The target is a winged helix-turn-helix domain-containing protein from unclassified Nocardioides.

Target sequence: MIEVQDVRLDPDGRRAWRGEEEITFSRKEFDLVHALIARAGDIVTREELMRDVWHASFWTSSKTIDVHLGWVRRKLGDDSRRPHLISTIRGKGLRFETR

Starting nanobody, numbered sequentially along the chain: QVQLQESGGGLVQPGGSLRLSCAASGSTSGINFMGWYRQAPGKQRELVAAISGGTDIYYADSVKGRFTISRDNAKNTVYLQMNSLKPEDTAVYYCTAEDDDTNPNYWGQGTQVTVSS

Predicted starting complex, target first:
């Protein structure tokens, strides 16, 4: 069980919560959140995400990260313009915020 | 295991239209995300359009307003309606689906779309 802010993730059960509400993620949405929250406070690069979540070769563009992130933010209730949970760090990657 | 079969590609003049289909067969109950990538020679595969959960839809900026993705859940088929085609849309178009928690996406074999005068 991983908990950061009011987000909880159970990697073994593949379950997630925001506060008291259970959130249903697709498999890639779950894996994206898992990759970020396990390294909360750190920047995870787009290259790391494509390798670790999508298992993709360098021939595949990383735009799918942004697509899945948009859906993740909506399900978590995170503001895409001023995110409180998952930030885009321009030119570097993504970060699950600790505060 | 899931098999994806694309159809509907071909040669078309600029400004023309094509409709691609991708039928999923096999153990499809876990398929939530379906979409279309395209790959031009010497370029990365780029995500063109995707649909997830029935109503979550994405389009690449280069195709917004010209392409429409739709899904028939009863047939496990995703469609890409491509209007106002441009030479820049020339590529092999691949259907993809996401299902497995530990492995790459399912992919079709691809269908060629060629837009030239």
């Amino acid at each position: 069980m991983i908990e950061v802010q009011d987000v909880r993730l159970d990697p073994d059960g593949r379950r997630a919560w925001r506060g008291e509400e259970e959130i249903t993620f697709s498999r890639k949405e779950f894996d994206l959140v898992h990759a970020l929250i396990a390294r909360a406070g750190d920047i995870v690069t787009r290259e790391e995400l494509m390798r670790d979540v999508w298992h993709a070769s360098f021939w595949t563009s990383s735009k799918t990260i942004d697509v899945h992130l948009g859906w993740v933010r909506r399900k978590l209730g995170d503001d895409s313009r001023r995110p409180h949970l998952i930030s885009t760090i321009r030119g570097k990657g993504l970060r699950f915020e600790t505060r | 295991q899931v098999q994806l079969q694309e159809s509907g590609g071909g040669l078309v003049q600029p400004g023309g239209s094509l409709r691609l289909s991708c039928a999923a067969s096999g153990s499809t109950s876990g398929i939530n995300f379906m979409g279309w990538y395209r790959q031009a020679p010497g370029k990365q595969r780029e995500l063109v359009a995707a649909i997830s959960g029935g109503t979550d839809i994405y389009y690449a900026d280069s195709v917004k307003g010209r392409f429409t993705i739709s899904r028939d859940n009863a047939k496990n088929t995703v469609y890409l309606q491509m209007n106002s085609l441009k030479p820049e849309d020339t590529a092999v178009y691949y259907c993809t689906a996401e299902d497995d928690d530990t492995n790459p996406n399912y992919w079709g074999q691809g269908t060629q779309v060629t837009v030239s005068s």

Every structure and binding effect described here is a computed prediction, and none has been measured.

## Variant 1

We begin with glutamine in place of the binder's Phe33, serine in place of Asp56 and arginine in place of Asp100. Phe33 rests against the target's His68 and Trp71, Asp56 meets Trp71 and forms a salt bridge with Arg74, and Asp100 grazes Arg27.

The variant is a much poorer predicted binder, with no reliable pose. Losing aromatic packing or adding positive charge near Arg27 could be responsible.

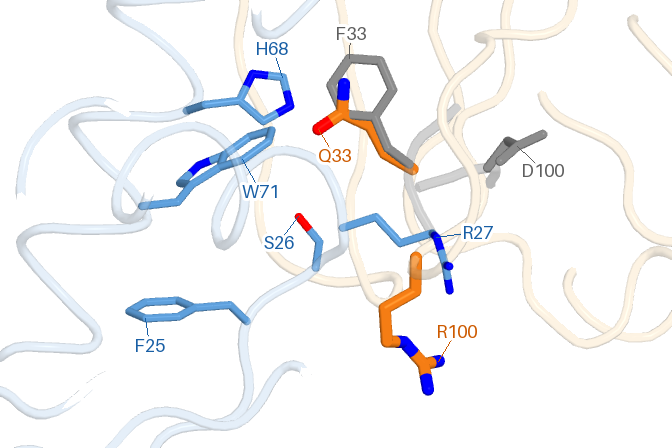
Gln33 and Arg100, overlaid on the parent pose near target Arg27, His68 and Trp71, with old side chains gray, new ones orange and target residues blue. Here and below, any dashes link polar atoms that lie close in one sampled model; only those that persist from model to model count as bonds in the text.

## Variant 2

Next comes tryptophan in place of Tyr58, with tyrosine in place of Asp99. Tyr58 lies against the target's Lys63 and Val67, while Asp99 only brushes Arg27.

The pair is computed to be strongly unfavorable, and the binder's placement becomes uncertain. The larger ring at 58 may fit badly, though either replacement could be at fault.

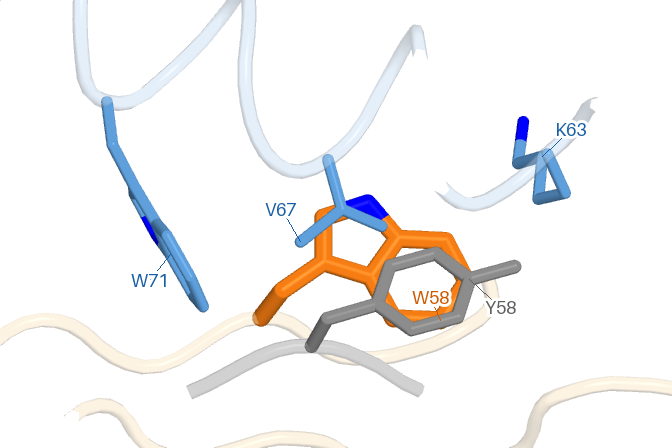
Tryptophan in place of Tyr58, with target Lys63, Val67 and Trp71.

## Variant 3

Here we have tyrosine in place of Ser52, glutamate in place of Asp99 and serine in place of Asn103. On the target, Ser52 touches Trp71, Asp99 grazes Arg27, and Asn103 makes a backbone hydrogen bond with Lys28.

This is a far poorer predicted binder. Without a dependable pose, crowding beside Trp71 is only a guess.

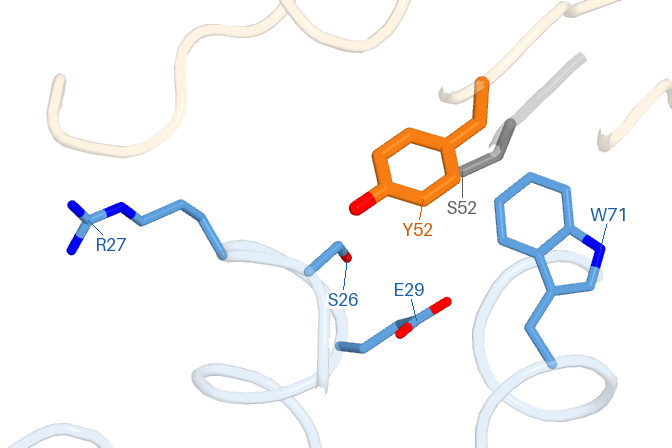
Tyrosine in place of Ser52, with target Glu29 and Trp71.

## Variant 4

Now consider leucine in place of Tyr58 and phenylalanine in place of Asp100. The tyrosine covers the target's Lys63 and Val67, and the aspartate sits at the edge of Arg27.

Together they are computed to be highly unfavorable, and no clear binding arrangement emerges. Position 58 may need tyrosine's particular shape, but an acid near Arg27 is lost too.

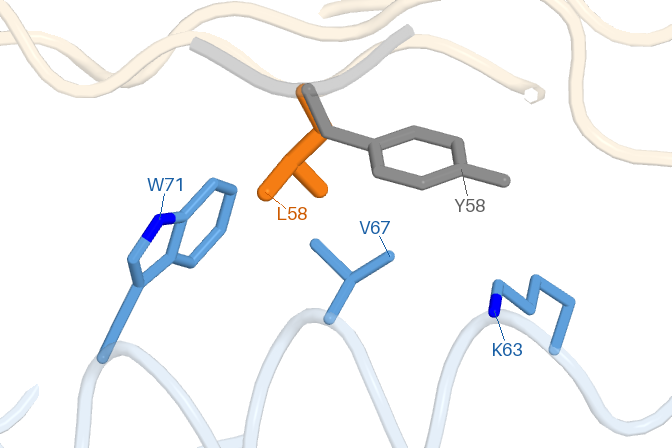
Leucine in place of Tyr58, overlaid on the parent pose near target Lys63 and Val67.

## Variant 5

This variant changes CDR2, with arginine in place of Ser52, threonine in place of Asp56 and asparagine in place of Tyr58. The first two old residues flank the target's Trp71, Asp56 also pairs with Arg74, and Tyr58 contacts Lys63 and Val67.

The result is a much poorer predicted binder with no trustworthy pose. Plausibly, too much of the loop's packing and charge changes at once.

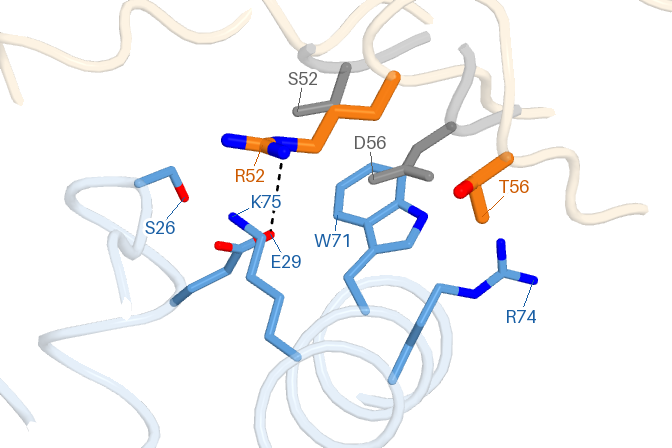
Arg52 and Thr56 replacing serine and aspartate, near target Glu29, Trp71 and Arg74.

## Variant 6

Take glycine in place of Asp56, alanine in place of Asp101 and arginine in place of Pro104. Asp56 contacts the target's Trp71 and Arg74, Asp101 skims Arg27, and Pro104 skims Trp54 and His55.

Predicted binding is about unchanged, and the starting design remains the parent sequence. Gly56 and Ala101 hardly reach the target, and Arg104 finds no stable partner. Meanwhile, the binder's Asn103 settles against Arg27 and its Asn105 hydrogen-bonds to the Trp54 backbone. Either the Arg74 salt bridge is dispensable or these gains offset its loss.

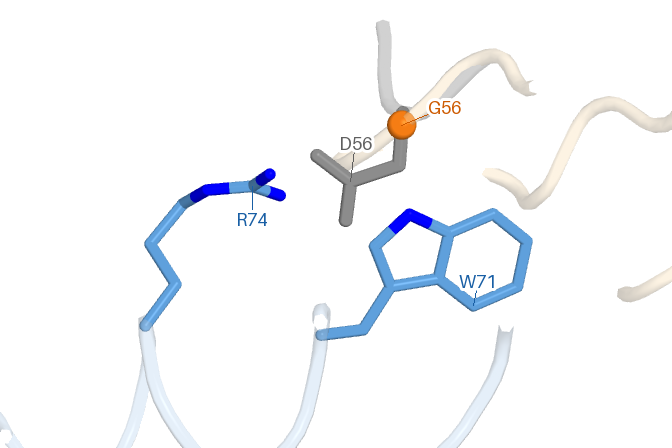
Glycine in place of Asp56, with target Trp71 and Arg74.

## Variant 7

We turn to glutamine in place of both Ser52, which touches the target's Trp71, and Asp101, which grazes Arg27.

This is a better predicted binder and becomes the parent sequence. Gln52 keeps the Trp71 contact and hydrogen-bonds to the target's Glu29, while the binder's Asn105 gains a hydrogen bond to Lys28. Gln101 remains peripheral. The longer reach at 52 is a likely explanation, although neither replacement is tested alone.

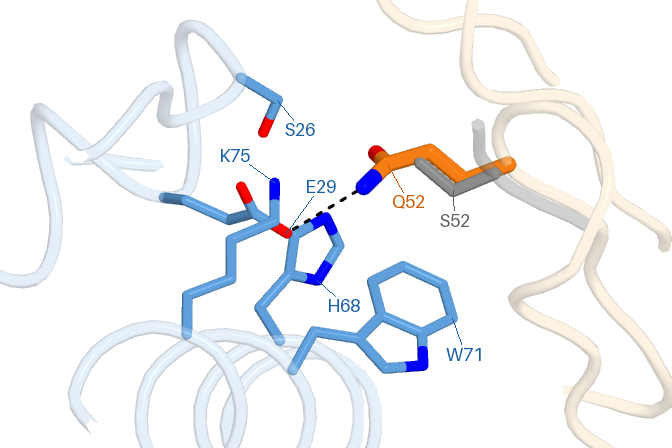
Glutamine in place of Ser52, with target Glu29, His68 and Trp71.

## Variant 8

The replacements are tryptophan in place of Gln52, glutamate in place of Thr102 and aspartate in place of Asn105. Gln52 engages the target's Glu29 and Trp71, Thr102 makes a backbone hydrogen bond with Arg27, and Asn105 hydrogen-bonds to Lys28 and the Trp54 backbone.

The set is computed to be very unfavorable. Trp52 lies against Val67 instead, and these hydrogen bonds all disappear. The bulky ring may push the binder out of position.

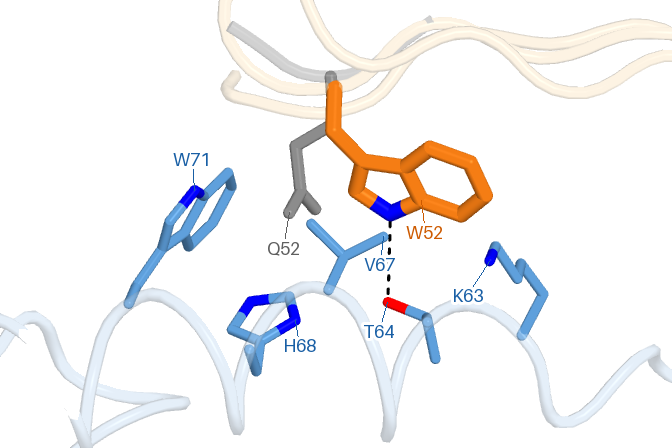
Tryptophan in place of Gln52 near target Val67 and Trp71, with the parent overlaid on the new pose.

## Variant 9

Now we have glutamate in place of Asp100, which lies against the target's Ser26 and hydrogen-bonds to the Arg27 backbone.

The replacement is computed to be neutral and is not kept. Glutamate makes the same contacts, suggesting that either acid fits.

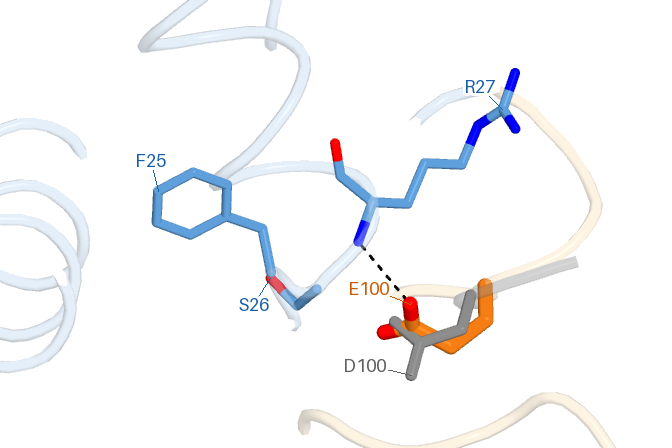
Glutamate in place of Asp100, with target Ser26 and Arg27.

## Variant 10

Next is tyrosine in place of Thr102, whose link to the target is a backbone hydrogen bond with Arg27.

Predicted binding hardly moves, so the parent sequence stays. Tyr102 only brushes Arg27, and the binder's Gln44 loses its packing against the target's Ser61. Neither lost contact seems essential.

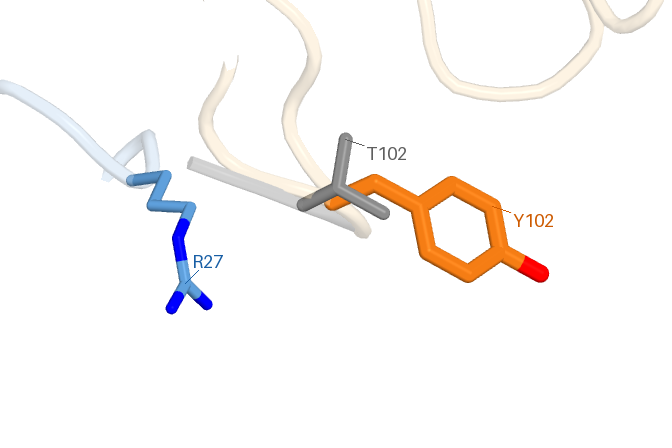
Tyrosine in place of Thr102, with target Arg27.

## Variant 11

Consider aspartate in place of Asn103, which in this parent only skirts the target's Arg27, Lys28 and His55.

The change is computed to be favorable and is carried forward. Asp103 forms a salt bridge with Arg27, makes a backbone hydrogen bond with Lys28 and rests against His55. Adding negative charge with almost no change in shape probably suits this basic patch. That appears to outweigh the nearby target Asp31 and the loss of the binder's Asn105 hydrogen bond to Lys28.

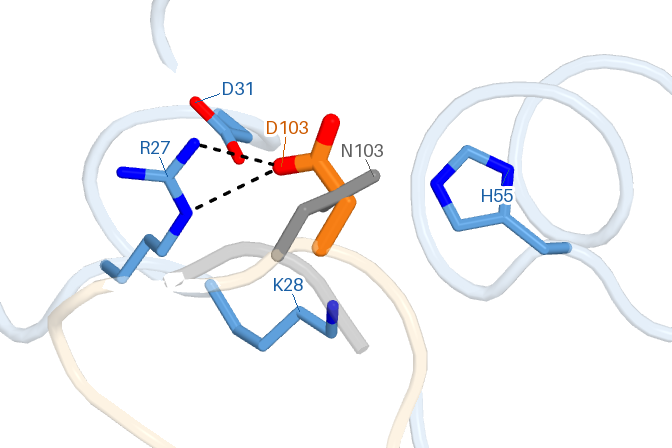
Aspartate in place of Asn103, with target Arg27, Lys28, Asp31 and His55.

## Variant 12

This one has tryptophan in place of Phe33, glycine in place of Tyr58 and glutamate in place of Asp99. Phe33 meets the target's His68 and Trp71, Tyr58 meets Lys63 and Val67, and Asp99 grazes Arg27.

We get a far poorer predicted binder whose pose is unresolved. Enlarging one ring and removing the other may spoil the fit along the target's helix.

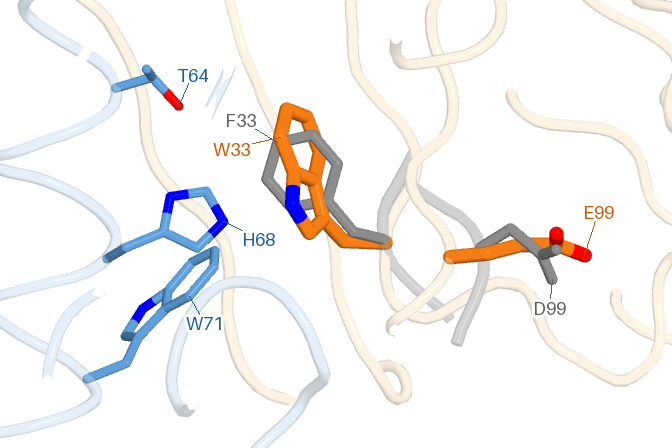
Trp33 and Glu99 replacing phenylalanine and aspartate, overlaid on the parent pose with target Thr64, His68 and Trp71.

## Variant 13

Here is aspartate in place of Asn105 on its own. The asparagine now makes only glancing contact with the target's Lys28 and Trp54.

The computed effect is roughly neutral, and the parent sequence stands. Asp105 forms a salt bridge with Lys28, but the binder's Thr102 loses its backbone hydrogen bond with Arg27. The two effects may cancel.

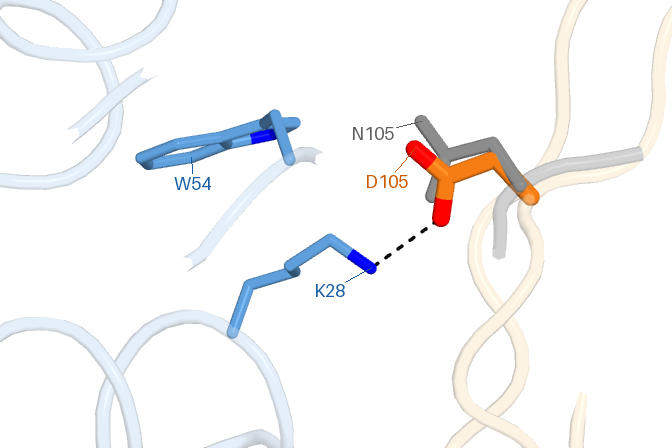
Aspartate in place of Asn105, with target Lys28 and Trp54.

## Variant 14

Now take leucine in place of Phe33, glutamine in place of Asp56 and glutamate in place of Asp103. On the target, Phe33 contacts His68 and Trp71, and Asp56 contacts Trp71 and Arg74 while sitting near the like-charged Glu29. Asp103 engages Arg27, Lys28 and His55.

The combination is computed to be strongly unfavorable. Leu33 retains only Trp71, Gln56 trades the Arg74 salt bridge for a hydrogen bond to Glu29, and Glu103 merely brushes Trp54. The binder's Gln44 and Arg45 also lose their contacts with the target's Phe58 and Trp59, suggesting a broad shift that cannot be pinned on one replacement.

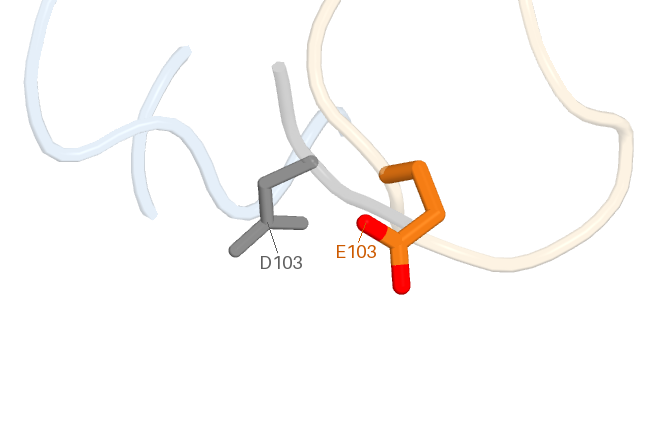
Glutamate in place of Asp103, with the parent overlaid on the new pose and no target residue close enough to draw.

## Variant 15

This variant combines glutamate in place of Asp100 with aspartate in place of both Gln101 and Asn105. Asp100 makes a backbone hydrogen bond with the target's Arg27, Gln101 grazes Arg27, and Asn105 grazes Lys28 and Trp54.

It is a better predicted binder and becomes the parent sequence. Glu100 lies against Ser26 and hydrogen-bonds to the Arg27 backbone, and Asp101 makes a backbone hydrogen bond with Arg27. Asp105 and Asp103 both form salt bridges with Lys28, and Asp103 also hydrogen-bonds to His55, though the backbone bonds from binder positions 102 and 103 are lost.

The replacements at 100 and 105 are each neutral alone in earlier parents, so the gain may come from restoring Asp101 or from the acids acting together.

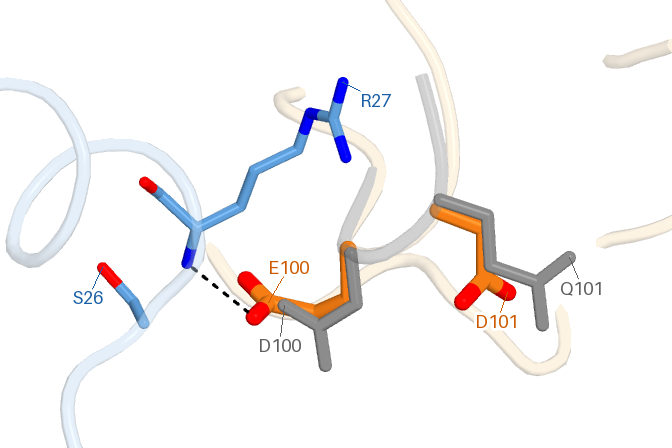
Glu100 and Asp101 replacing aspartate and glutamine, with target Ser26 and Arg27.

## Variant 16

Here we have leucine in place of Ile57, which has only slight contact with the target's Trp71.

Predicted binding is essentially the same, and the replacement is not kept. Leucine is just as peripheral, which probably explains the tolerance.

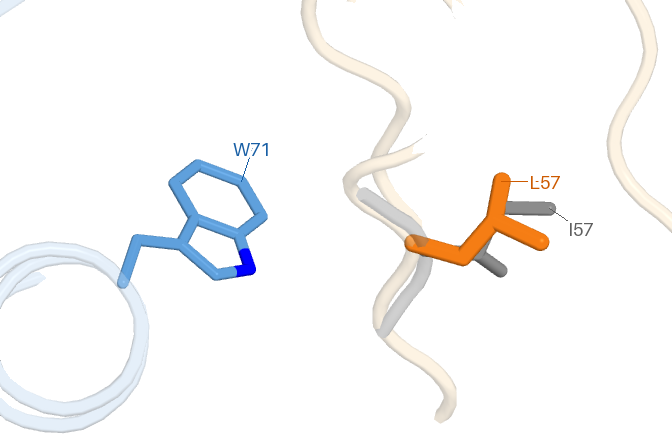
Leucine in place of Ile57, with target Trp71.

## What the predictions favor

The best design is variant 15: QVQLQESGGGLVQPGGSLRLSCAASGSTSGINFMGWYRQAPGKQRELVAAIQGGTDIYYADSVKGRFTISRDNAKNTVYLQMNSLKPEDTAVYYCTAEDEDTDPDYWGQGTQVTVSS

It differs from the start by Gln52, Glu100, Asp103 and Asp105, and is a far better predicted binder with a confidently modelled interface.

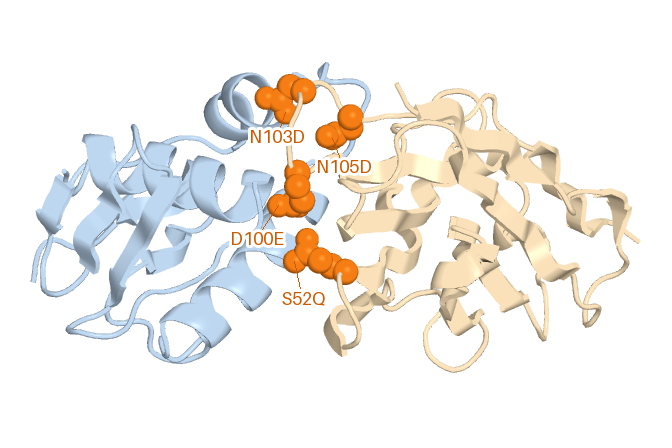
The final complex, with the target pale blue, the binder pale orange and side chains that differ from the start as orange spheres.

The predictions favor an acidic CDR3 facing the target's Arg27 and Lys28. Aspartate at binder position 103 has the clearest support, accompanied by acids at 100, 101 and 105.

Along the target helix from Lys63 to Arg74, they favor keeping the binder's Phe33 and Tyr58, with glutamine at 52 reaching Glu29 and Trp71. The binder's Glu98 hydrogen-bonds to Trp54 and His68, while framework residues Tyr37, Gln44, Arg45 and Leu47 hold the target's loop from Phe58 to Ser61 and the adjoining helix. Those binder positions are never varied, so their importance is inferred from contacts. Positions 56, 57 and 102 show some tolerance.

The changes to avoid are replacing the binder's Phe33, Tyr58 or Asp99, and putting an aromatic residue or arginine at 52. Every such variant is a much poorer predicted binder, although each carries other replacements that may share the blame.